A tryptophan on a β-strand, flanked by aliphatic side chains and charged groups, marks this binding site on the small ribosomal subunit protein bS6 from Eubacteriaceae. The binder is a 126-residue nanobody. All structures and effects described here come from computational prediction, and none has been confirmed by experiment.

Target sequence: MNSYETIIIFNPELTTEQVGESLEKIKTMISAKGELENVEEWGKRKLAYKIKNKFTEGYYVLVNYKGTNELLADLDHGFKISEDFVRHLTIKKEV

Starting nanobody: QVQLQESGGGLVQAGGSLRLSCAASGSISRIYAMGWYRQAPGKEREFVAGITILDIPDYADSVKGRFTISRDNAKNTVYLQMNSLKPEDTAVYYCAVSTNIRAIAFLGDEGAYDYWGQGTQVTVSS

A model of the two together, with the target as the first chain:
Amino acid sequence: MNSYETIIIFNPELTTEQVGESLEKIKTMISAKGELENVEEWGKRKLAYKIKNKFTEGYYVLVNYKGTNELLADLDHGFKISEDFVRHLTIKKEV
Amino acid sequence: QVQLQESGGGLVQAGGSLRLSCAASGSISRIYAMGWYRQAPGKEREFVAGITILDIPDYADSVKGRFTISRDNAKNTVYLQMNSLKPEDTAVYYCAVSTNIRAIAFLGDEGAYDYWGQGTQVTVSS
Repeated sequence: MNSYETIIIFNPELTTEQVGESLEKIKTMISAKGELENVEEWGKRKLAYKIKNKFTEGYYVLVNYKGTNELLADLDHGFKISEDFVRHLTIKKEV
Repeated sequence: QVQLQESGGGLVQAGGSLRLSCAASGSISRIYAMGWYRQAPGKEREFVAGITILDIPDYADSVKGRFTISRDNAKNTVYLQMNSLKPEDTAVYYCAVSTNIRAIAFLGDEGAYDYWGQGTQVTVSS
């Protein structure tokens, strides 16, 4: 398994509670097929330009974990099919 | 160590345009944010624009609508397109980069940037 960090920008229309529920689903996916290492919630930040033609802010979360290519594909799919997520980026860490 | 090389500064008449660029090289850790600051004579250095590894930009209010920041991830290069220049835009422009992932959320925080260029002079004549 490789070490990764994923930056997630959540839909700003979600409440803190809704972000927590959506984030728990992500953490569960990671724990099922990988190893969750750290979660940092950075909060709402304004955006200079609209993302997906509607959002002028987003809720930022950093997740550190270990995973396989299968886990990364599952996460990428999960991010694409849900309106909870406006943007994400996964970065492979040097070990 | 990251080394920053700025280019594109110069003298321009009010209403004109300049394009600044800054290439990062050396022993490059991953760069999470790149930005531009400026300092006019007798003033404090101020944030102009920044852009994250996610391609999300931010701008100081004084330059919104006139300046556009962009980057080329493959070349670790950031660009600042400066249009409709005014005499008050006259300053030394500094490129800055951050190897701290937290800079993604804090583009306007000068302390988030750990490498700085030597600056390039932009002079806008009336």

Residues are numbered sequentially along each chain, not by an antibody scheme. Every replacement is in the nanobody, and each trial is made from and compared with the best design so far, initially the starting sequence.

## Trial 1: one position in each CDR

In p.Arg30Lys/p.Tyr59Leu/p.Arg102Asn, the outgoing Arg30 lies against target Ile91 and hydrogen-bonds to the Lys92 backbone. Tyr59 touches target Ala48, while Arg102 rests on target Trp42 and forms a salt bridge with Glu40.

Computed binding goes down. Lys30 keeps only the Ile91 contact, Leu59 has no steady partner, and Asn102 stays on Trp42 without the salt bridge. Losing that charge pair is a plausible cause, although the other losses may contribute.

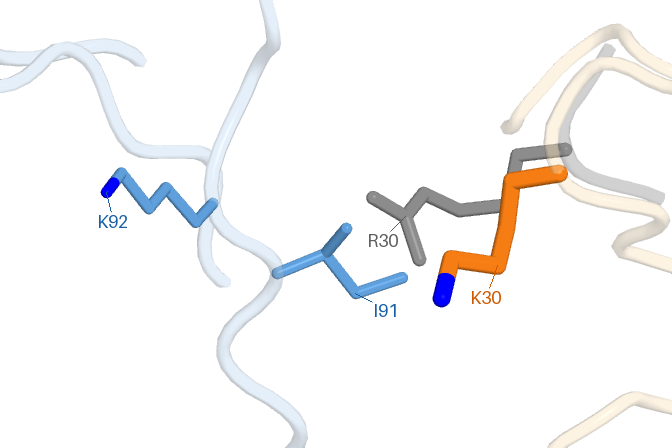
The p.Arg30Lys replacement near target Ile91 and Lys92, with the old side chain in gray, the new one in orange and target residues in blue. Only one of the repeated predictions is pictured each time, with dashes for its possible hydrogen bonds; the text counts only contacts that most of the models share.

## Trial 2: the CDR3 isoleucines and position 59

The next variant is p.Tyr59Thr/p.Ile101Lys/p.Ile104Ala. Tyr59 meets target Ala48 from CDR2. In CDR3, Ile101 contacts target Glu5, Ile7, Trp42 and Leu62, and Ile104 contacts Ile7, Trp42 and Tyr60.

Predicted affinity falls sharply, and no reliable complex emerges. Putting a charge on this largely nonpolar surface while trimming a neighboring side chain probably undermines the center of the interface.

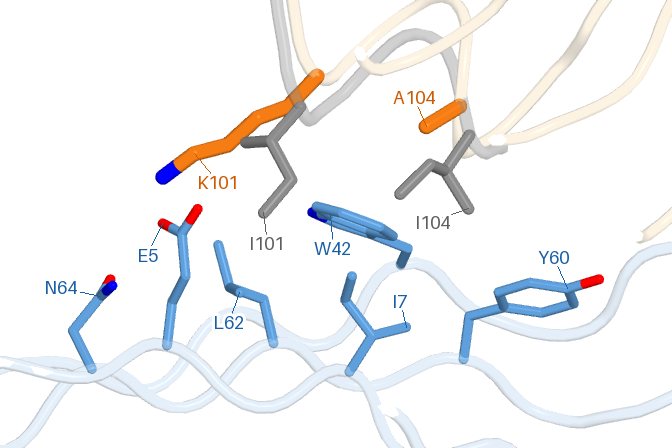
The p.Ile101Lys/p.Ile104Ala replacements, overlaid on the earlier design's pose, among target Glu5, Ile7, Trp42, Tyr60 and Leu62.

## Trial 3: positions 30, 106 and 109

With p.Arg30Ser/p.Phe106Arg/p.Asp109Ser, the nanobody gives up the arginine beside target Ile91 and Lys92, the phenylalanine against target Arg45, and an aspartate with no lasting contact.

Computed binding is about the same. Ser30 only grazes Ile91, and neither Arg106 nor Ser109 engages the target. Nanobody Tyr32 and Ile53 gain packing on target Glu5 and Ile91, respectively, which may compensate. The variant is set aside.

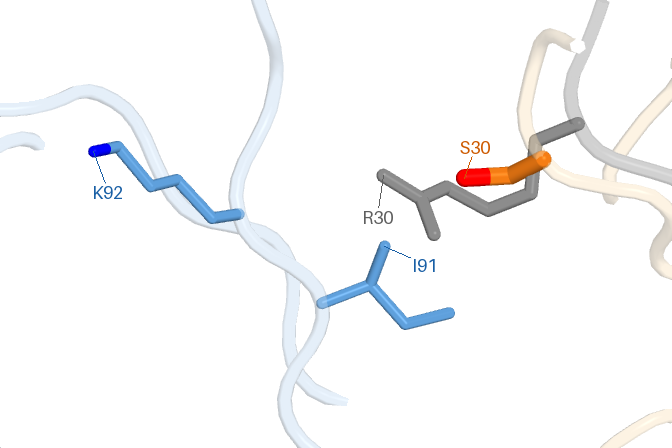
The p.Arg30Ser replacement beside target Ile91 and Lys92.

## Trial 4: CDR1 and position 109

The variant p.Arg30Ser/p.Tyr32Leu/p.Asp109Glu revisits Arg30 and the unengaged Asp109. It also removes Tyr32, which touches target Ile91 and hydrogen-bonds to Glu5.

Predicted affinity holds steady, and the starting design stays. Leu32 still covers Ile91, while Ser30 and Glu109 lack stable contacts. Nanobody Ile104 trades target Trp42 and Tyr60 for Leu89, and Phe106 reaches Trp42. The original CDR1 hydrogen bonds appear dispensable.

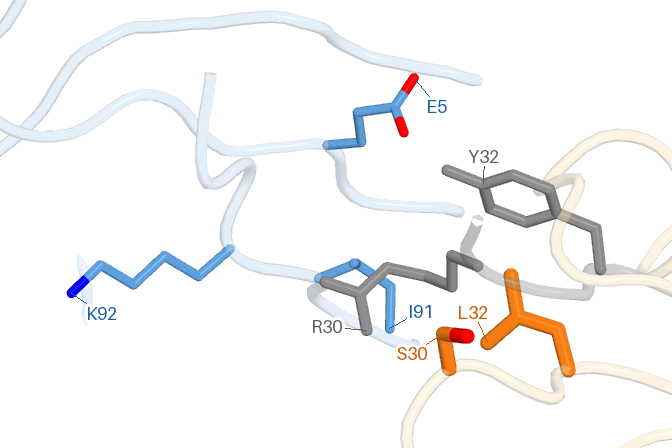
The p.Arg30Ser/p.Tyr32Leu replacements near target Glu5, Ile91 and Lys92.

## Trial 5: positions 30 and 104

Here p.Arg30Met/p.Ile104Lys alters both the CDR1 contact with target Ile91 and Lys92 and the CDR3 contact with Ile7, Trp42 and Tyr60.

The variant badly underperforms in silico and cannot be placed on the target with confidence. Since variants lacking Arg30 have already held their ground, Lys104 is the likelier culprit: its charge would have to shed water among hydrophobic side chains.

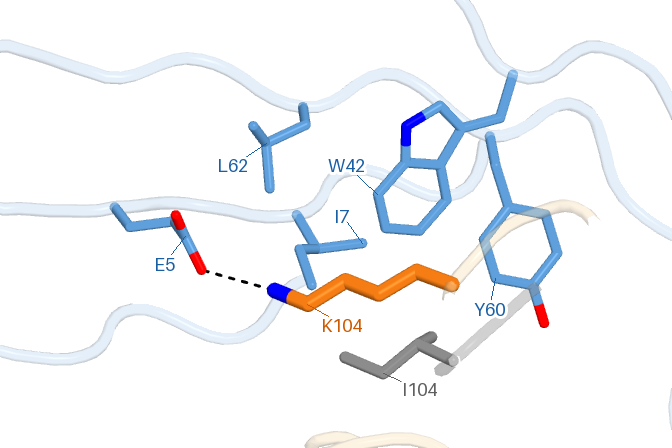
The p.Ile104Lys replacement near target Ile7, Trp42, Tyr60 and Leu62.

## Trial 6: isoleucines in CDR1 and CDR2

In p.Arg30Ile/p.Tyr32Ile/p.Pro57Ile, the old Arg30 and Tyr32 flank target Ile91 and hydrogen-bond to Lys92 and Glu5. Pro57 sits against Ala48 and Tyr49 in a target loop.

Computed binding goes up, making this the best design so far. Ile30 and Ile32 both contact Ile91, and Ile57 forms a main-chain hydrogen bond with Tyr49. Nanobody Asp58 gains target Ala48, and the CDR3 contacts rearrange as in trial 4. Unlike proline, isoleucine has a backbone NH to donate, which may help alongside the nonpolar match at Ile91.

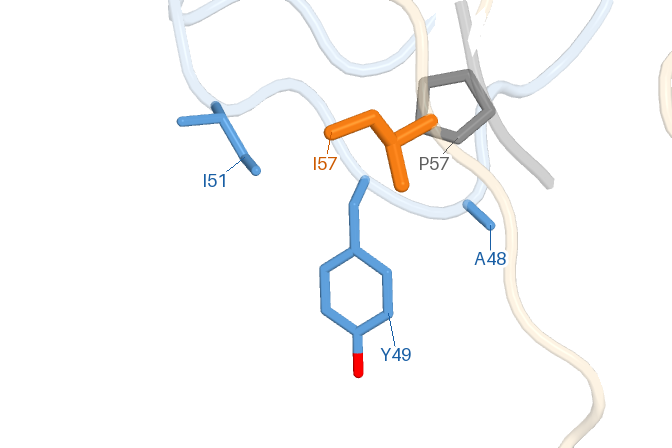
The p.Pro57Ile replacement beside target Ala48, Tyr49 and Ile51.

## Trial 7: positions 53, 54 and 105

Next comes p.Ile53Leu/p.Leu54Asp/p.Ala105Trp. Ile53 brushes target Leu89, while Leu54 lies on it and makes a backbone hydrogen bond to Arg87. Ala105 fits against target Trp42 and Tyr60, its backbone bonded to Arg45.

The combination is predicted to diminish binding greatly, with no dependable pose. Tryptophan may be too large for the space alanine occupies, and aspartate is a poor partner for Leu89. Either could explain the result.

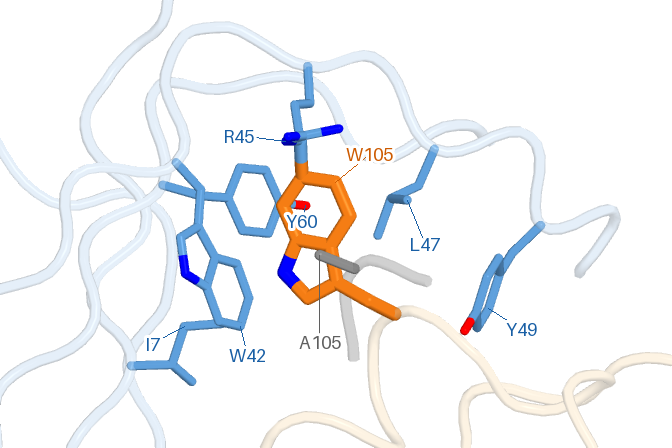
The p.Ala105Trp replacement near target Trp42, Arg45, Leu47 and Tyr60.

## Trial 8: positions 105 and 109

The pair p.Ala105Gly/p.Asp109Arg removes the methyl group touching target Trp42 and Tyr60 and reverses a charge that has no steady partner.

This design is predicted to bind better, and both replacements are carried forward. Gly105 keeps the backbone hydrogen bond to target Arg45, while Arg109 remains unengaged. The contacts do not explain the gain; glycine may let the loop settle more comfortably, but the charge reversal could also matter.

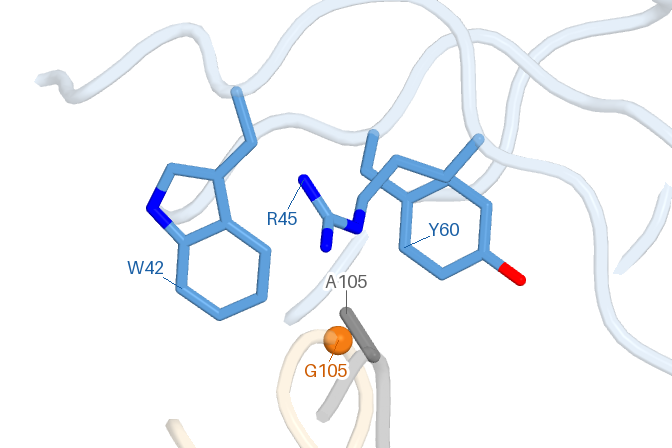
The p.Ala105Gly replacement beside target Trp42, Arg45 and Tyr60.

## Trial 9: positions 29, 57 and 104

Of the residues changed by p.Ser29Thr/p.Ile57Glu/p.Ile104Phe, Ser29 has no regular target contact. Ile57 now makes its main-chain hydrogen bond with target Ala48, and Ile104 touches Ile7, Tyr60 and Leu89.

Predicted affinity falls. Thr29 stays unengaged, Glu57 loses the bond and only skims Ala48 and Tyr49, and Phe104 keeps Ile7 and Leu89 but loses Tyr60. A looser hold on the loop, or a ring that fits less well than isoleucine, could be responsible.

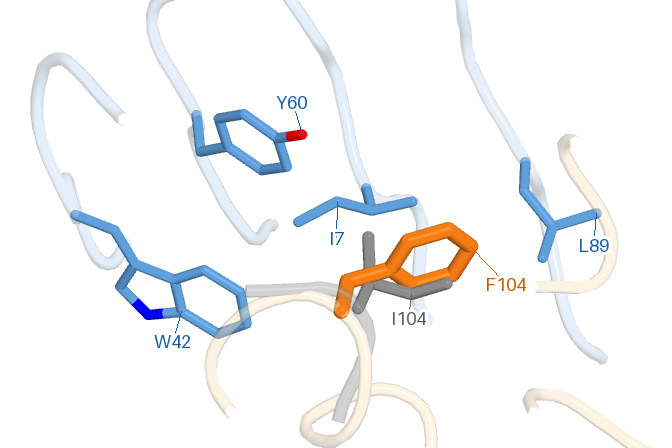
The p.Ile104Phe replacement among target Ile7, Trp42, Tyr60 and Leu89.

## Trial 10: aromatic rings in each CDR

Three isoleucines give way in p.Ile32Tyr/p.Ile57Phe/p.Ile101Tyr. Ile32 touches target Ile91, Ile57 bonds to the Ala48 backbone, and Ile101 contacts Glu5, Ile7, Leu62 and Ile91.

Computed binding goes down steeply, even though contacts multiply. Tyr32 adds target Leu89, Phe57 reaches Lys50 and Phe55, and Tyr101 hydrogen-bonds to the backbone of Glu5, Ile7 and Leu89 while losing Leu62. However, nanobody Leu54 loses its bond to target Arg87, Ile104 leaves Leu89, and Arg109 approaches the like-charged target Arg45. The rings may gain their contacts by disturbing the surrounding fit.

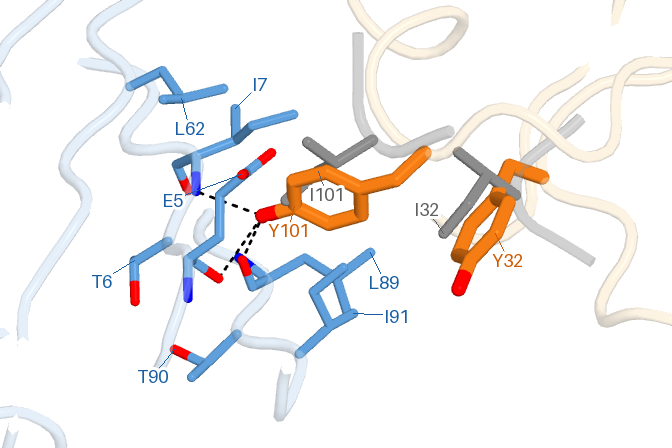
The p.Ile32Tyr/p.Ile101Tyr replacements near target Glu5, Ile7, Leu62, Leu89 and Ile91.

## Trial 11: amide and acid in CDR3

The replacements p.Asn100Asp/p.Asp114Asn move a negative charge between two positions, neither in steady contact with the target.

The variant performs about equally in silico and is not kept. Both new residues remain off the interface and the net charge is unchanged, which probably accounts for the indifference.

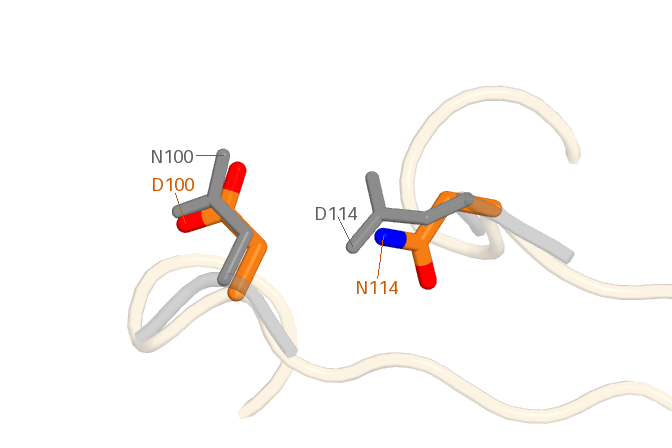
The p.Asn100Asp/p.Asp114Asn replacements, with no target residue near enough to be drawn.

## Trial 12: positions 32, 57 and 114

In p.Ile32Lys/p.Ile57Pro/p.Asp114Asn, the outgoing Ile32 covers target Ile91, Ile57 bonds to the Ala48 backbone, and Asp114 has no partner.

The design is predicted to bind worse, and its pose shifts. Lys32 still meets Ile91, Asn114 stays free, and Pro57 loses the bond and scarcely reaches Ala48. Nanobody Asp58 gains a salt bridge to target Lys46, but Ile104 leaves Ile7 and Leu89. As in trial 6, the comparison suggests that proline suits position 57 less well, though it never changes alone.

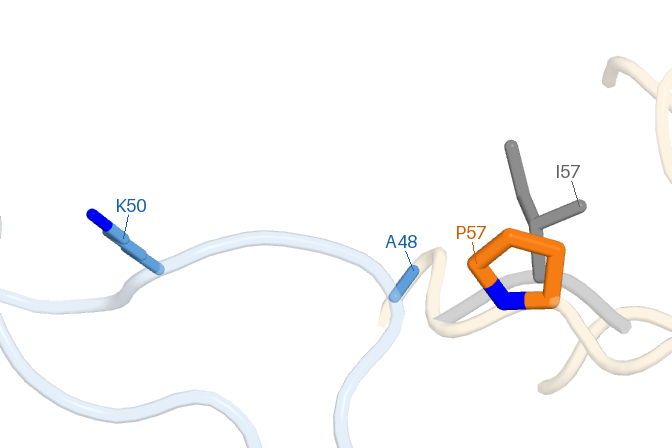
The p.Ile57Pro replacement beside target Ala48 and Lys50.

## Trial 13: positions 101 and 105

The pair p.Ile101Glu/p.Gly105Tyr changes the isoleucine on target Glu5, Ile7, Leu62 and Ile91, and the glycine bonded to Arg45.

Predicted affinity falls drastically, leaving no trustworthy pose. Glu101 would bring an acid onto nonpolar residues and close to another acid, Glu5. Tyr105 may crowd its site, as suspected for tryptophan.

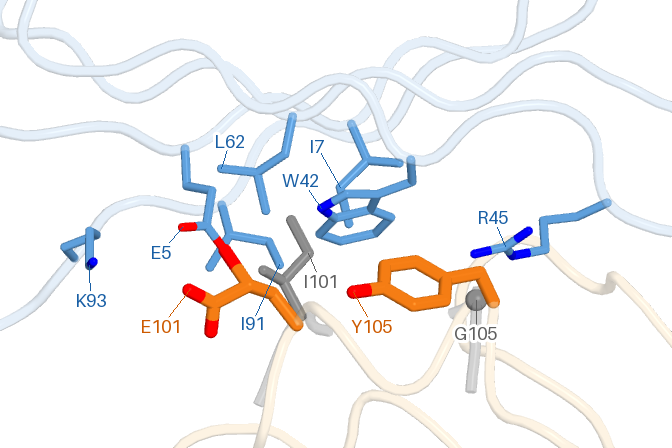
The p.Ile101Glu/p.Gly105Tyr replacements near target Glu5, Ile7, Trp42, Arg45 and Leu62.

## Trial 14: positions 57, 100 and 112

The variant p.Ile57Leu/p.Asn100Asp/p.Ala112Leu changes the residue bonded to the target Ala48 backbone and two CDR3 residues without stable contacts.

It outperforms the best design so far in silico and takes its place. Leu57 packs against target Ala48 and Tyr49 instead of making the hydrogen bond, so that bond is evidently not essential. Asp100 and Leu112 stay off the target. Improved packing on the loop is a reasonable inference, but indirect effects through CDR3 remain possible.

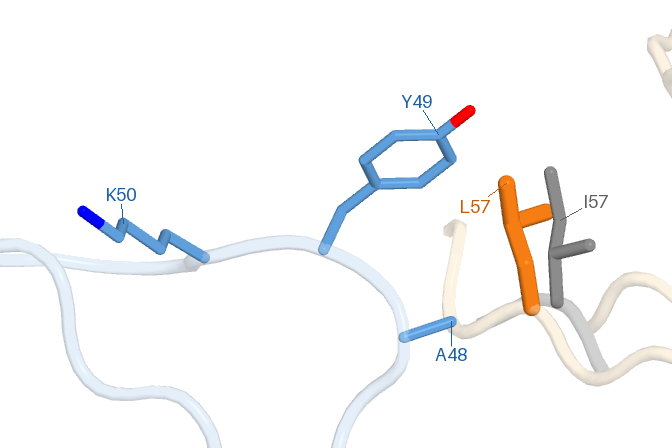
The p.Ile57Leu replacement beside target Ala48, Tyr49 and Lys50.

## Trial 15: positions 30, 101 and 105

With p.Ile30Val/p.Ile101Leu/p.Gly105Pro, the affected contacts are those of Ile30 with target Ile91, Ile101 with Glu5, Ile7, Leu62 and Ile91, and Gly105 with Arg45.

The set is predicted to diminish binding. The old contacts survive, Leu101 adds target Leu89, and Pro105 adds Trp42 and Tyr60, but nanobody Ile104 loses Leu89. The contacts offer no clear explanation, although proline could constrain the loop unfavorably.

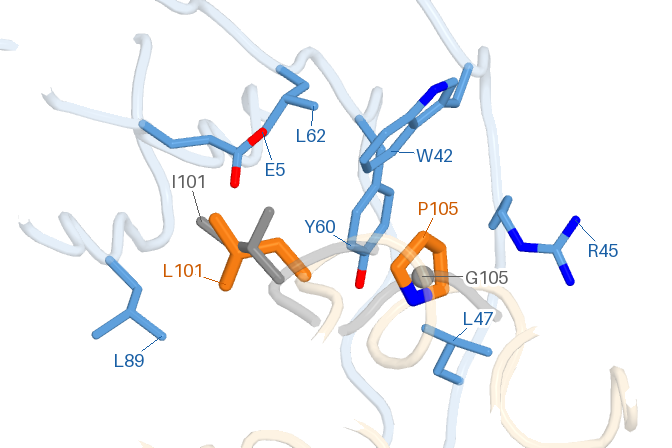
The p.Ile101Leu/p.Gly105Pro replacements among target Glu5, Trp42, Arg45, Tyr60, Leu62 and Leu89.

## Trial 16: positions 102 and 106

In p.Arg102Asp/p.Phe106Met, the old Arg102 pairs with target Glu40 and lies on Trp42 and Leu62. Phe106 contacts target Trp42 and Arg45.

Computed binding goes down by a wide margin, and the pose becomes uncertain. Aspartate would turn attraction to Glu40 into repulsion. Because a variant without Phe106 fared adequately in trial 3, the charge reversal is the stronger suspect.

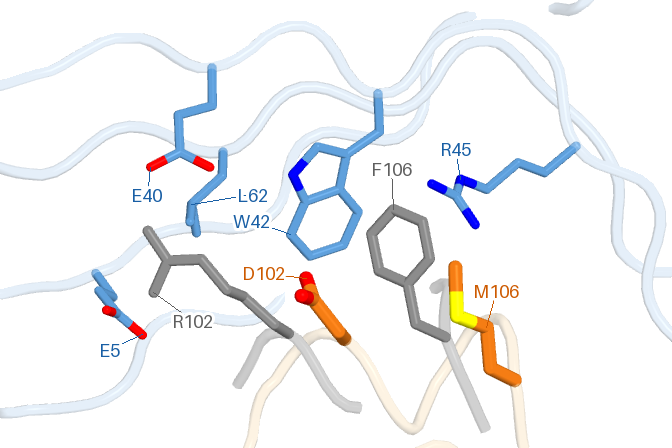
The p.Arg102Asp/p.Phe106Met replacements near target Glu40, Trp42, Arg45 and Leu62.

## Trial 17: isoleucine to leucine

The pair p.Ile30Leu/p.Ile56Leu moves the branch point in side chains that touch target Ile91 and Leu47, respectively.

Predicted affinity is essentially unchanged, and neither replacement is retained. Leu30 keeps Ile91, while Leu56 keeps Leu47 and adds target Tyr49 and Thr56. Both sites seem to accept either isomer.

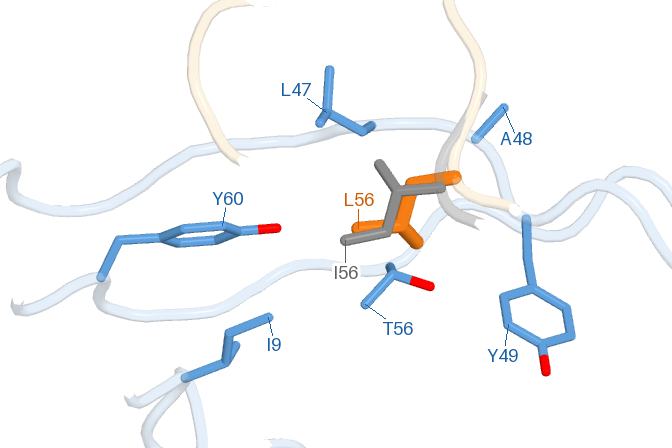
The p.Ile56Leu replacement near target Leu47, Tyr49 and Thr56.

## Trial 18: positions 54, 57 and 106

In p.Leu54Glu/p.Leu57Met/p.Phe106Leu, the outgoing Leu54 lies on target Arg87 and Leu89, with a backbone hydrogen bond to Arg87. Leu57 touches target Ala48 and Tyr49, and Phe106 touches Trp42 and Arg45.

The variant is predicted to bind much worse. Glu54 keeps the hydrogen bond and the Leu89 contact and even gains a salt bridge to Arg87. Met57 bonds to the Ala48 backbone and touches Tyr49 and Lys50, while Leu106 loses Trp42 and hardly meets Arg45. The salt bridge may not repay the cost of placing a carboxylate against Leu89, and the lost aromatic packing could add to the decline.

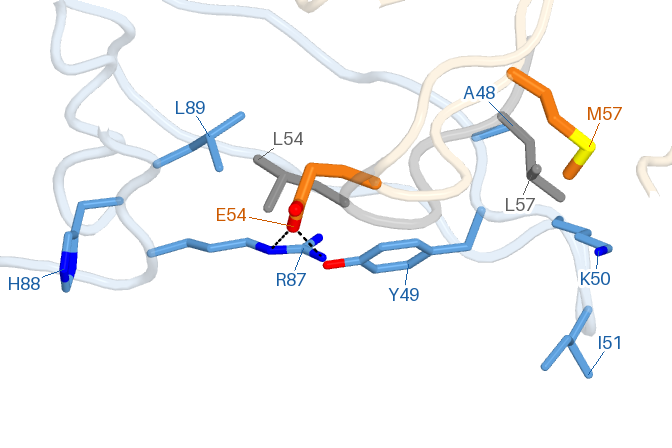
The p.Leu54Glu/p.Leu57Met replacements near target Ala48, Tyr49, Lys50, Arg87 and Leu89.

## The resulting design

The best design overall comes from trial 14. It carries p.Arg30Ile/p.Tyr32Ile/p.Pro57Leu/p.Asn100Asp/p.Ala105Gly/p.Asp109Arg/p.Ala112Leu, has a confidently modelled interface, and is predicted to bind far better than the starting nanobody.

Final sequence: QVQLQESGGGLVQAGGSLRLSCAASGSISIIIAMGWYRQAPGKEREFVAGITILDILDYADSVKGRFTISRDNAKNTVYLQMNSLKPEDTAVYYCAVSTDIRAIGFLGREGLYDYWGQGTQVTVSS

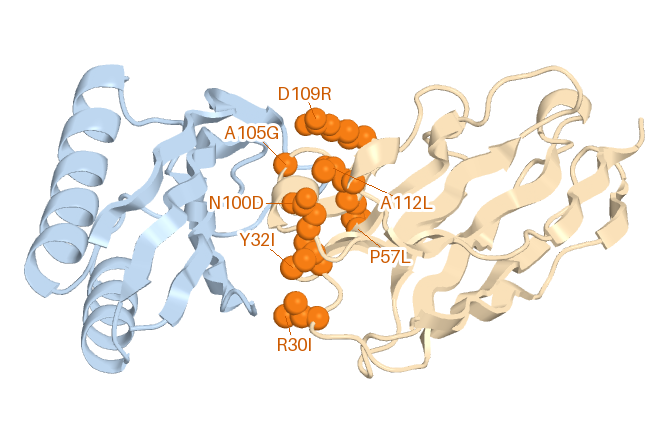
The whole final complex, with the target in pale blue, the nanobody in pale orange and side chains that differ from the start as orange spheres.

## What the target asks of a binder

Every trial combines replacements, so preferences at single positions are inferences. The predictions favor a CDR3 that places isoleucines at 101 and 104 on the nonpolar strand surface formed by target Ile7, Tyr60, Leu62, Leu89 and Ile91. Beside them, they favor Arg102 lying on target Trp42 and pairing with Glu40, and a small residue at 105, here glycine, whose backbone bonds to target Arg45. Phe106 covers Trp42 and Arg45, though its importance is less certain.

Around this center, the predictions favor branched aliphatic side chains: nanobody positions 30 and 32 on target Ile91, Leu54 on Arg87 and Leu89, and positions 56 and 57 on the loop from Leu47 to Tyr49.

They disfavor charges at 101 and 104, acids at 54 and 102, and bulky rings at 101 and 105. Extra hydrogen bonds or salt bridges do not by themselves raise predicted affinity, and they are best judged by whether the surrounding nonpolar fit survives.